# An antibody Fv against a putative transcriptional regulator

Target, a putative transcriptional regulator from Gammaproteobacteria: MIPKRLKEARLHAKLTQEKLGVLAGLEEATAYSRLSHYENGTHKPTFELVCEFARVLDVPECYFYIVDDQFAQDVLELFRRKKIG

Starting antibody Fv: VH: EVQLVESGGDLVKPGGSLKLSCAASGFIVSLEWMSWVRQTPDKRLEWVATIHRTSKIEYYPDTVKGRFTISRDNAKNTLYLQMSSLKSEDTAMYYCTRDYEIEPLSGLQIDYWGQGTSVTVSS VL: NIMMTQSPSSLAVSAGEKVTMNCKSSQSQFYEFYKKESLAWYQQKPGQSPKLLIYWASKRYSGVPDRFTGSGSGTDFTLTISSVQTEDLAVYYCHQDGYEQIYTFGGGTKLEIK

This is the structural model for those sequences.
């Protein structure tokens, strides 16, 4: 999981680290610290937790693993077209 | 053509409750970010509530948090604002908005505003 | 919290004159992924609801005449009307979307035509 992708999607969803963590199913007492570690790259979330982040943030799971910025943009645009129709 | 039509504004006493409606046409309410923005008598614009386009996350400023609830009925293509514990400072014209995300993760702009519904909170 | 300050609060000009109004944000908001400023301008004519004029600080919304120009970056932004028309009588609001505070609006600049 690429930390900057998590941070970018969270900020655009207008969420604090604590709020995202709670919405993704983390306990309130640890949500802030765990999100901080994932965004700083000091810990890696499980794939199951990444799927919860994707659901909450309305992005495809693969977005968090795309290194190339332009390809990440292309995938987001495709994802949104499929949802809108 | 996109249209937003607010209704339900009224004169209410402090401590009262009111539910505003916004009938939307020309787009699908459950696929867009939508908000309530109010304009106070001194013409200041103040954000009141937002609902996330698909995940149903609700957002409120501290001034209304716990008193106001944004919701939508996808079958009726309608946005709501449930207001309770109303105060005189809640007196305003309430606008329903469609919040436009031009590109995914590119930020929010308001591309359509309704005509507004007037709420007066007075003894 | 982000604060938006607009200046001047009002001005009056003759038709055909150039006007400039300013918007200052207490914090910079920038969409790093698309390299865009978060700043928008709205026009509210008397008795009407606001309408989107400029987004991403400088991009004109559909149908907006080219006499309207947005500029600036970081915390300092400007709306310029190159040759004011009588139909431009309005209050102009700047607006910035944010992360926890979804929208912050400036106090408005009232443009009057002599």
């Amino acid at each position: 999981m690429i930390p900057k992708r998590l941070k970018e999607a969270r900020l655009h969803a207008k969420l604090t680290q604590e709020k995202l963590g709670v919405l993704a199913g983390l306990e309130e007492a640890t949500a802030y610290s765990r999100l901080s570690h994932y965004e700083n790259g000091t810990h890696k979330p499980t794939f199951e937790l990444v799927c919860e982040f994707a659901r909450v943030l309305d992005v495809p799971e693969c977005y968090f693993y795309i290194v190339d910025d332009q390809f990440a943009q292309d995938v987001l645009e495709l994802f949104r077209r499929k949802k809108i129709g | 053509e996109v249209q937003l039509v607010e209704s339900g504004g009224d004169l209410v006493k402090p401590g009262g409750s009111l539910k505003l409606s916004c009938a939307a046409s020309g787009f699908i309410v459950s696929l867009e970010w939508m908000s309530w923005v109010r304009q106070t008598p001194d013409k200041r614009l103040e954000w009141v509530a937002t609902i996330h386009r698909t995940s149903k996350i609700e957002y409120y400023p501290d001034t209304v948090k716990g008193r106001f609830t944004i919701s939508r009925d996808n079958a009726k293509n309608t946005l709501y604002l449930q207001m309770s514990s109303l105060k005189s400072e809640d007196t305003a014209m309430y606008y329903c908005t469609r919040d436009y995300e031009i590109e995914p993760l590119s930020g929010l702009q308001i591309d359509y505003w309704g005509q507004g519904t007037s709420v007066t909170v007075s003894s | 919290n982000i604060m938006m300050t607009q200046s001047p609060s009002s001005l009056a000009v003759s038709a055909g004159e150039k006007v400039t109004m300013n918007c200052k944000s207490s914090q910079s908001q920038f969409y790093e992924f698309y390299k865009k400023e978060s700043l928008a301008w709205y026009q509210q004519k008397p008795g009407q609801s606001p309408k989107l004029l400029i987004y991403w600080a400088s991009k004109r919304y559909s149908g907006v005449p080219d006499r309207f120009t947005g500029s600036g970056s970081g915390t300092d932004f400007t709306l310029t009307i190159s040759s004011v028309q009588t139909e431009d009588l309005a209050v102009y609001y700047c607006h910035q979307d944010g992360y926890e505070q979804i929208y912050t609006f400036g106090g408005g600049t009232k443009l009057e035509i002599k």

The site spans target helices bearing Glu8, His12, Ala13, Leu76, Glu77 and Arg80, together with loop residues Lys14, Leu15 and Asp58. Numbering is sequential along each chain, and antibody residues are labelled heavy-chain or light-chain. No measurements enter this account; every structure and outcome is predicted.

## Around Asp58 and the Glu8 helix

The first variant combines heavy-chain H52M and E103Y with light-chain F33V and Y34M. Originally, His52 rests against target Asp58, Glu103 lies near the like-charged Glu77, and both light-chain rings touch Gln73. In this binder, the substitutions boost predicted binding, and the variant becomes the current lead. Met52 reaches target Ala13 and Leu57, Tyr103 grazes Gln73 and Glu77, Val33 meets Glu8, and Met34 stays on Gln73. Added nonpolar contact and reduced repulsion may both help.

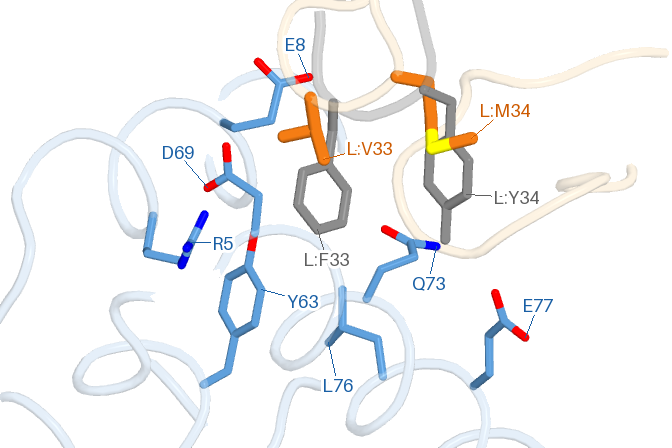
Light-chain F33V and Y34M near target Glu8 and Gln73, with old side chains gray, new ones orange and target residues blue. Dashes in these pictures mark polar contacts in a single prediction; the description keeps to bonds found in a majority of the models.

Heavy-chain R53D and I57P replace an arginine that pairs with target Asp58 beside Arg80, and an isoleucine touching Leu23. Think of them as a large downgrade to predicted binding. No reliable docking emerges. Aspartate could repel Asp58, while proline could distort the loop.

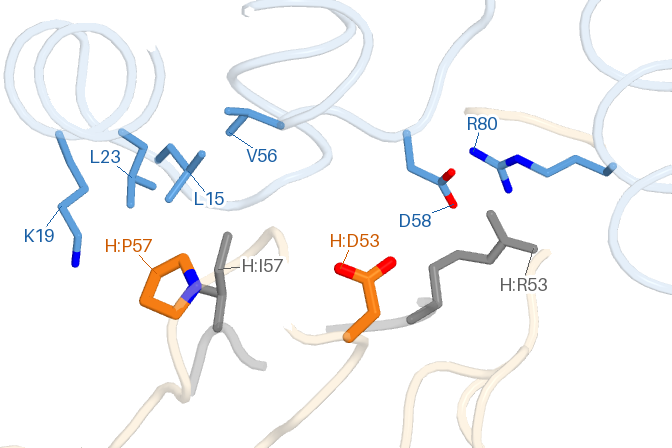
Heavy-chain R53D and I57P, overlaid on the earlier pose, near target Leu23, Asp58 and Arg80.

Light-chain V33R and D97S alter the valine against target Glu8 and the aspartate salt-bridged to Lys14. Carrying both, the binder is expected to bind far worse than the current lead. Its placement is uncertain, but serine cannot balance the lysine's charge, and arginine may suit the basic residues around Glu8 poorly.

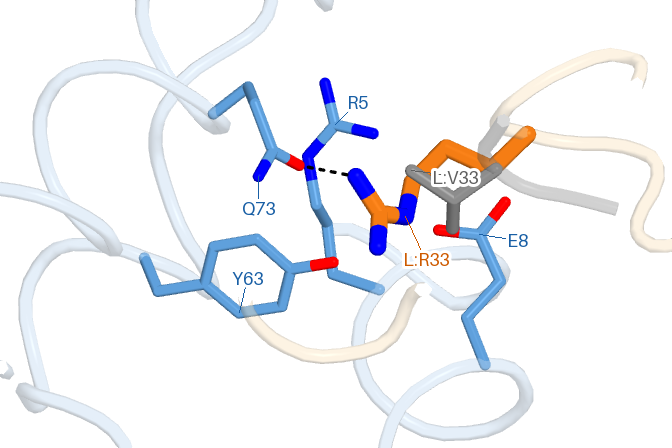
Light-chain V33R near target Arg5 and Glu8.

Next come heavy-chain R53Q and Y59L with light-chain Y31H and G98R. Arg53 pairs with target Asp58, Tyr59 hydrogen-bonds to the Ala13 backbone and covers Lys14 and Leu15, Tyr31 has no steady partner, and Gly98 bonds to Lys14 through its backbone. The prediction is that this set greatly weakens binding. Gln53 only brushes Asp58 and Lys83, Leu59 retains just Lys14, and His31 skims Glu8. Arg98 gains a salt bridge to Glu8, apparently too little compensation.

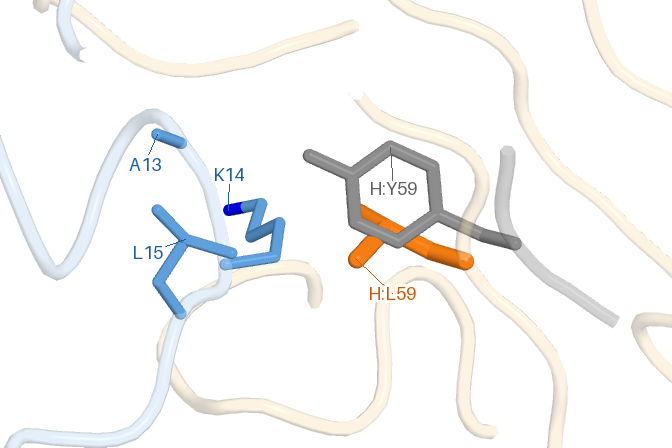
Heavy-chain Y59L beside target Ala13, Lys14 and Leu15.

## The heavy-chain CDR3 and its neighbours

Heavy-chain L105Y changes a leucine nestled among target Ala9, His12, Tyr63 and Leu76; light-chain Y31E changes the unengaged tyrosine. Assuming the binder acquires both, the modelled complex is much less stable. Tyr105 touches Glu8 instead, and Glu31 pairs with Lys7. The largely nonpolar recess probably accommodates leucine better than a long, polar-tipped ring.

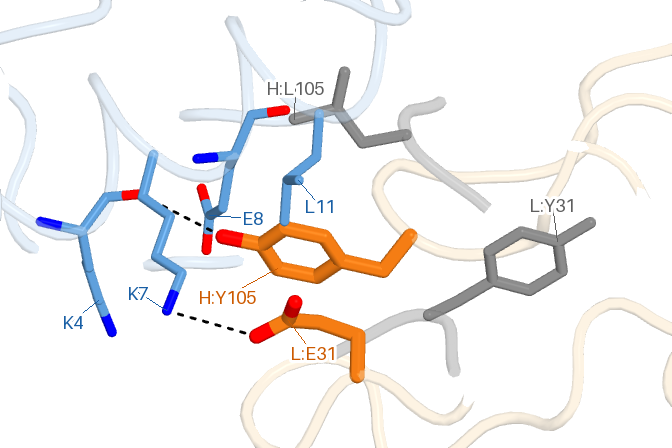
Heavy-chain L105Y and light-chain Y31E near target Lys7 and Glu8, with the old binder overlaid on the new pose.

Heavy-chain M52L and P104H affect the methionine on target Ala13 and Leu57, and the proline that lies against Leu76, Glu77 and Arg80 while bonding through its backbone to Gln73. In this binder, they sharply reduce predicted binding. The model finds no dependable arrangement. Branched leucine or bulkier histidine may fit poorly.

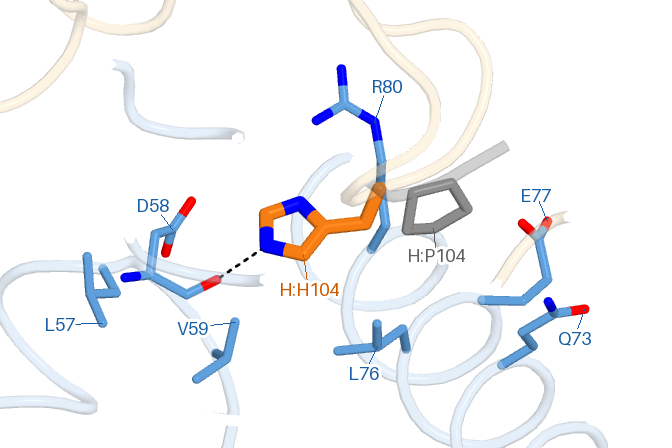
Heavy-chain P104H near target Leu76, Glu77 and Arg80.

Heavy-chain Y103D replaces the tyrosine grazing target Gln73 and Glu77, while light-chain I102P replaces an isoleucine on Lys14. Think of these as neutral for predicted binding; the current lead stays. Asp103 approaches the like-charged Glu77, and Pro102 makes no lasting contact. Both changes look unfavorable, so the contacts do not explain this tolerance.

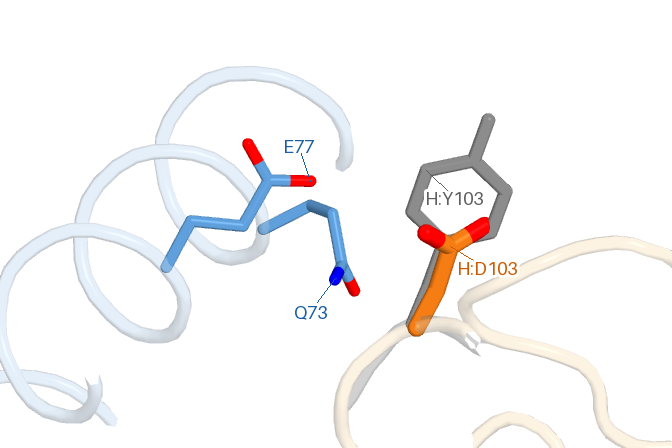
Heavy-chain Y103D beside target Gln73 and Glu77.

Heavy-chain T54N exchanges a threonine hydrogen-bonded to target Asp58, and Y103R revisits the lightly engaged tyrosine. Carrying both, the binder is predicted to bind better than the current lead, which it replaces. Asn54 preserves the Asp58 bond, and Arg103 forms a salt bridge with Glu77. That pairing is a plausible contributor, although neither substitution is tested alone.

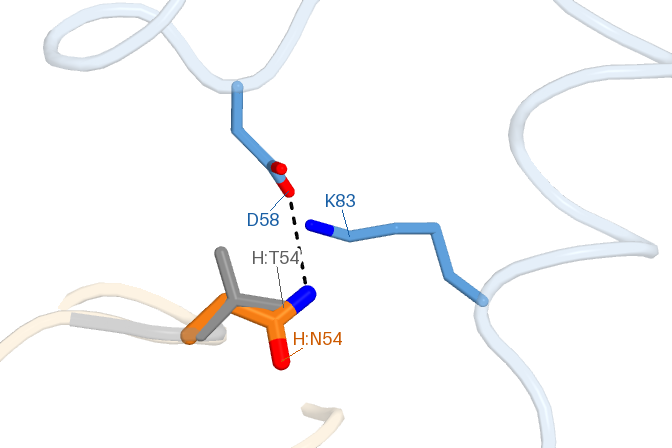
Heavy-chain T54N near target Asp58 and Lys83.

## Contacts with Asp58, Arg80 and Lys14

Heavy-chain R53H and Y59I replace the salt-bridge partner of target Asp58 and the tyrosine bonded to Ala13. The expectation is that they greatly weaken binding. His53 hydrogen-bonds to Asp58, but Asn54 stops doing so, and Ile59 keeps only Lys14. Heavy-chain contacts with Leu23 and Leu57 also vanish, suggesting a shift that new backbone bonds to Arg80 cannot offset.

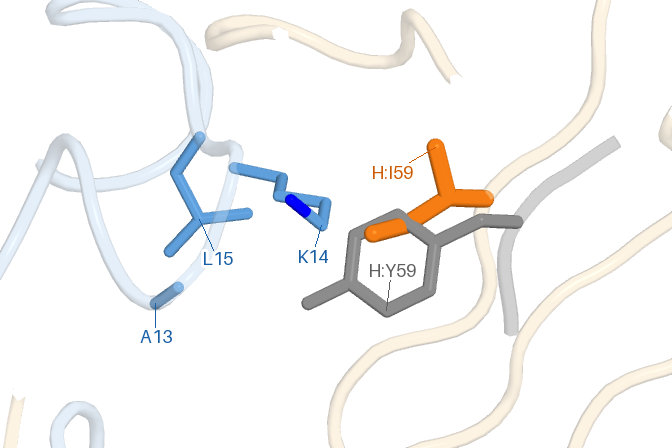
Heavy-chain Y59I beside target Ala13, Lys14 and Leu15.

Heavy-chain R53Y alters the same arginine, alongside light-chain Y31W at a position lacking steady contact. Assuming the binder acquires these rings, the computed complex is far less stable. Tyr53 hydrogen-bonds to target Asp58 and Trp31 brushes Glu8, while Asn54 loses its Asp58 bond and Met52 leaves Leu57. A neutral donor seems a poor replacement for arginine's charge.

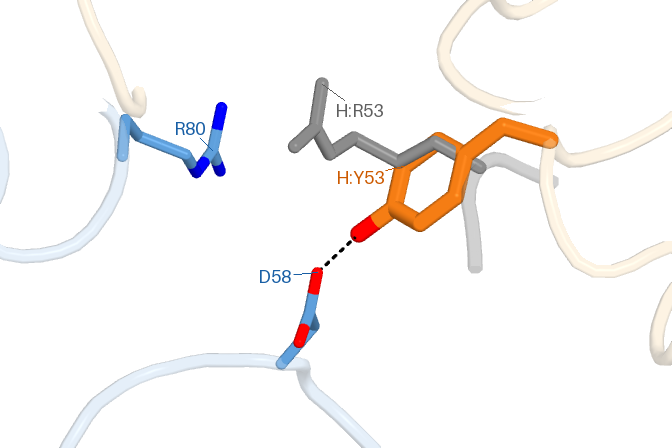
Heavy-chain R53Y near target Asp58 and Arg80.

Heavy-chain P104V and S106F change the proline against target Leu76, Glu77 and Arg80, and a serine skimming His12. In this binder, they markedly reduce predicted binding. Val104 keeps those neighbours and bonds to Gln73 through its backbone, while Phe106 reaches Glu8. The contacts offer no clear explanation; lost loop rigidity is one possibility.

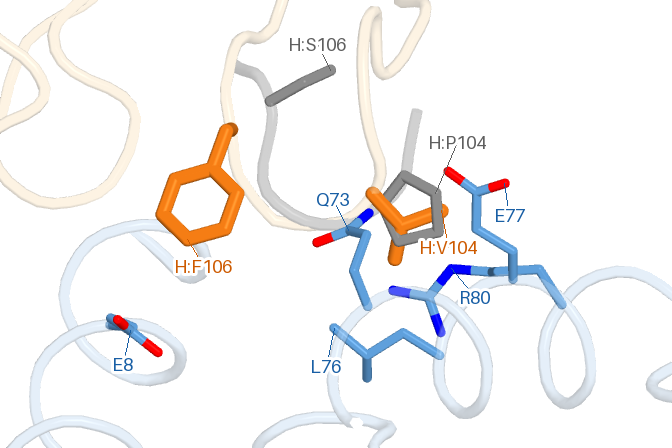
Heavy-chain P104V and S106F near target Glu8, Leu76, Glu77 and Arg80.

Another variant combines heavy-chain M52F, Y59S, E101T and S106N. Met52 touches target Ala13 and Leu57, Tyr59 bonds to Ala13, Glu101 bonds to His12 and pairs with Arg80, and Ser106 grazes His12. Think of this combination as a severe downgrade to expected binding. No trustworthy complex results, perhaps because serine and threonine are too short to preserve the tyrosine's and glutamate's polar links.

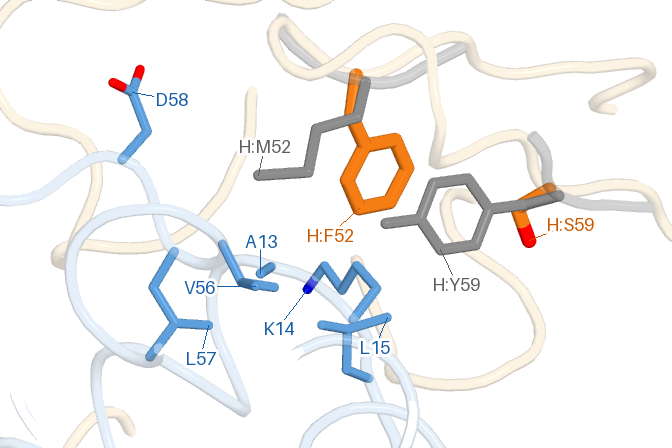
Heavy-chain M52F and Y59S near target Ala13, Lys14 and Leu57.

Heavy-chain Y59V and light-chain D97E approach target Lys14 from both chains: the tyrosine lies across it while bonding to Ala13, and the aspartate pairs with it. Carrying both, the binder is predicted to bind worse than the current lead. Glu97 maintains the salt bridge, whereas Val59 touches Lys14 but loses Ala13 and Leu15. The missing tyrosine is the likelier cause.

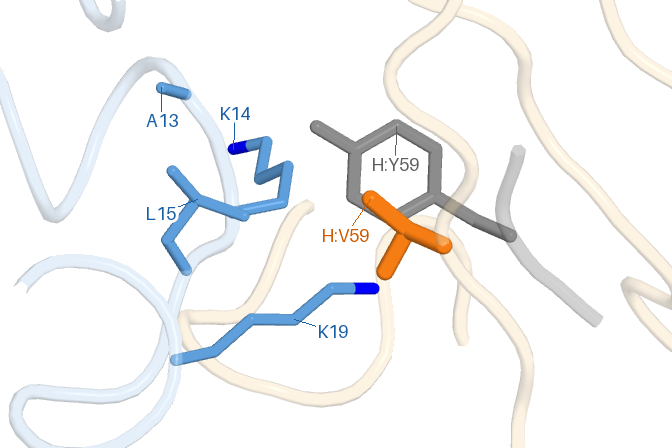
Heavy-chain Y59V beside target Ala13, Lys14 and Leu15.

Heavy-chain E101N changes the glutamate linking target His12 and Arg80, and light-chain V33R changes the valine on Glu8. The prediction is that they substantially weaken binding. The binding geometry is unresolved. Asparagine cannot form the Arg80 salt bridge, and Arg33 may again be unwelcome.

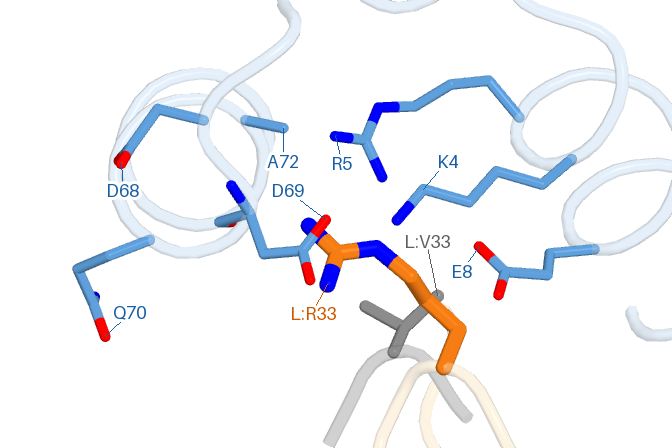
Light-chain V33R, overlaid on the earlier pose, near target Lys4, Arg5 and Glu8.

Heavy-chain R103S and light-chain D97S replace the salt-bridge partners of target Glu77 and Lys14, respectively. Assuming the binder acquires both, the modelled complex is less stable. Ser103 merely brushes Gln73, while Ser97 hydrogen-bonds to Lys14. That bond and added light-chain Tyr99 contacts with Lys14 and Thr16 may cushion the loss of charge pairing.

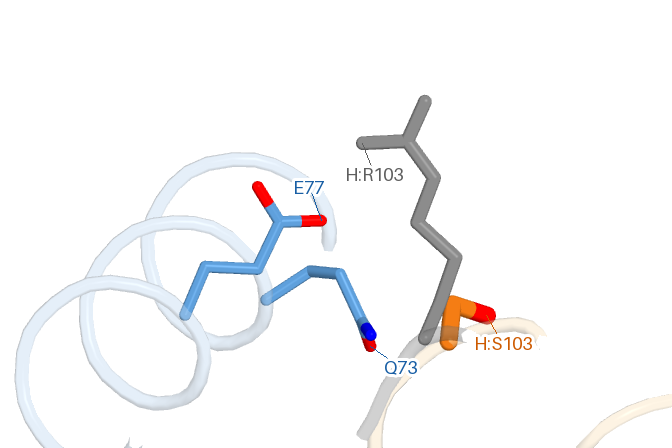
Heavy-chain R103S beside target Gln73 and Glu77.

## The flanks of the site

Heavy-chain I28T, M52I and N54S accompany light-chain M34N. Ile28 has no steady partner, Met52 touches target Ala13 and Leu57, Asn54 bonds to Asp58, and Met34 grazes Gln73. In this binder, the set greatly reduces predicted binding. Thr28, Ile52 and Asn34 make no persistent contact, and Ser54 only skims Asp58 and Lys83. Shorter side chains at heavy-chain 52 and 54 probably loosen the hold on this patch.

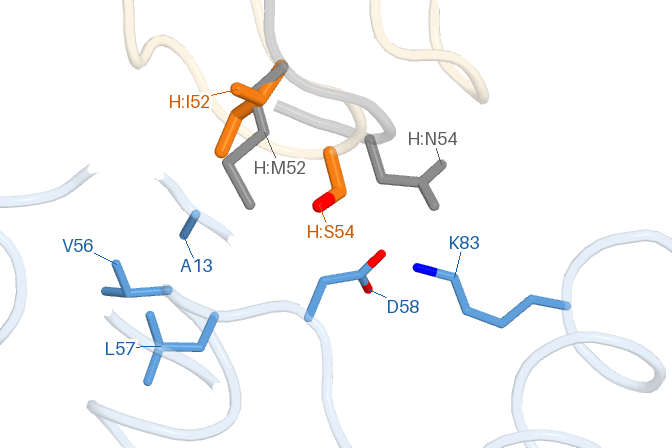
Heavy-chain M52I and N54S near target Ala13, Leu57 and Asp58.

Heavy-chain G107P replaces a glycine grazing target His12, and light-chain V33F restores the original ring in place of the valine on Glu8. Think of the pair as an upgrade to predicted binding; it becomes the current lead. Phe33 now lies across Lys4, Lys7 and Glu8. Pro107 makes no steady contact, but heavy-chain Trp33 and the Ser106 backbone engage His12, and Leu105 reaches Glu8. Broader aromatic coverage and a stiffer loop could both contribute.

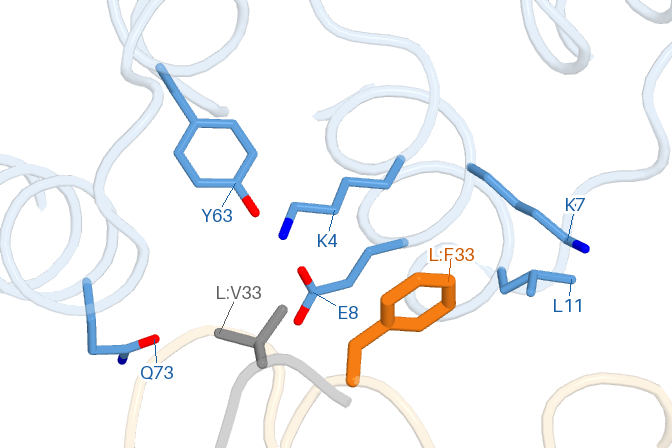
Light-chain V33F against target Lys4, Lys7 and Glu8.

## What the target asks of a binder

The best design overall retains heavy-chain H52M, T54N, E103R and G107P with light-chain Y34M. It is predicted, with a confidently modelled interface, to bind far better than the starting Fv.

Its sequence: VH: EVQLVESGGDLVKPGGSLKLSCAASGFIVSLEWMSWVRQTPDKRLEWVATIMRNSKIEYYPDTVKGRFTISRDNAKNTLYLQMSSLKSEDTAMYYCTRDYEIRPLSPLQIDYWGQGTSVTVSS VL: NIMMTQSPSSLAVSAGEKVTMNCKSSQSQFYEFMKKESLAWYQQKPGQSPKLLIYWASKRYSGVPDRFTGSGSGTDFTLTISSVQTEDLAVYYCHQDGYEQIYTFGGGTKLEIK

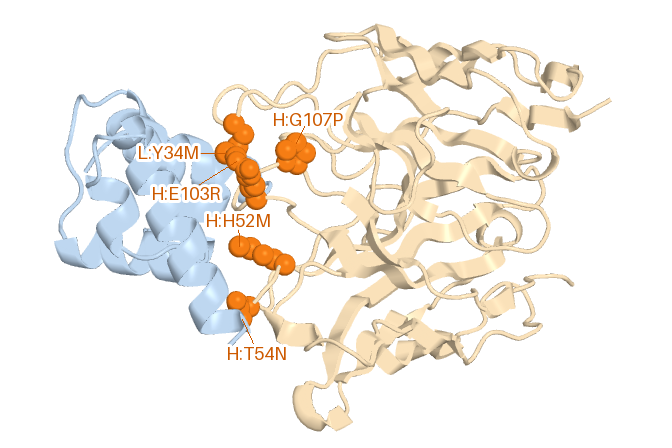
The final complex, with the target pale blue, the binder pale orange and side chains that differ from the start as orange spheres.

Because every variant combines substitutions, individual preferences remain inferences. On the heavy chain, the predictions favor flexible, nonpolar Met52 against target Ala13 and Leu57, positive Arg53 and a hydrogen-bonding residue at 54 for Asp58, and Tyr59 reaching the Ala13 backbone. Acidic Glu101 links His12 and Arg80, while compact Pro104 and aliphatic Leu105 fit around Leu76. Position 103 is more permissive: arginine accompanies a gain, but its Glu77 salt bridge is not evident in the final model.

On the light chain, the predictions favor an acid at 97 and the Gly98 backbone for target Lys14, with phenylalanine at 33 over Lys4, Lys7 and Glu8. They disfavor removing the charge at heavy-chain 53 or 101, shortening Tyr59, putting rings at heavy-chain 104 to 106, and placing arginine at light-chain 33. New salt bridges elsewhere do not appear to repay the loss of these central contacts.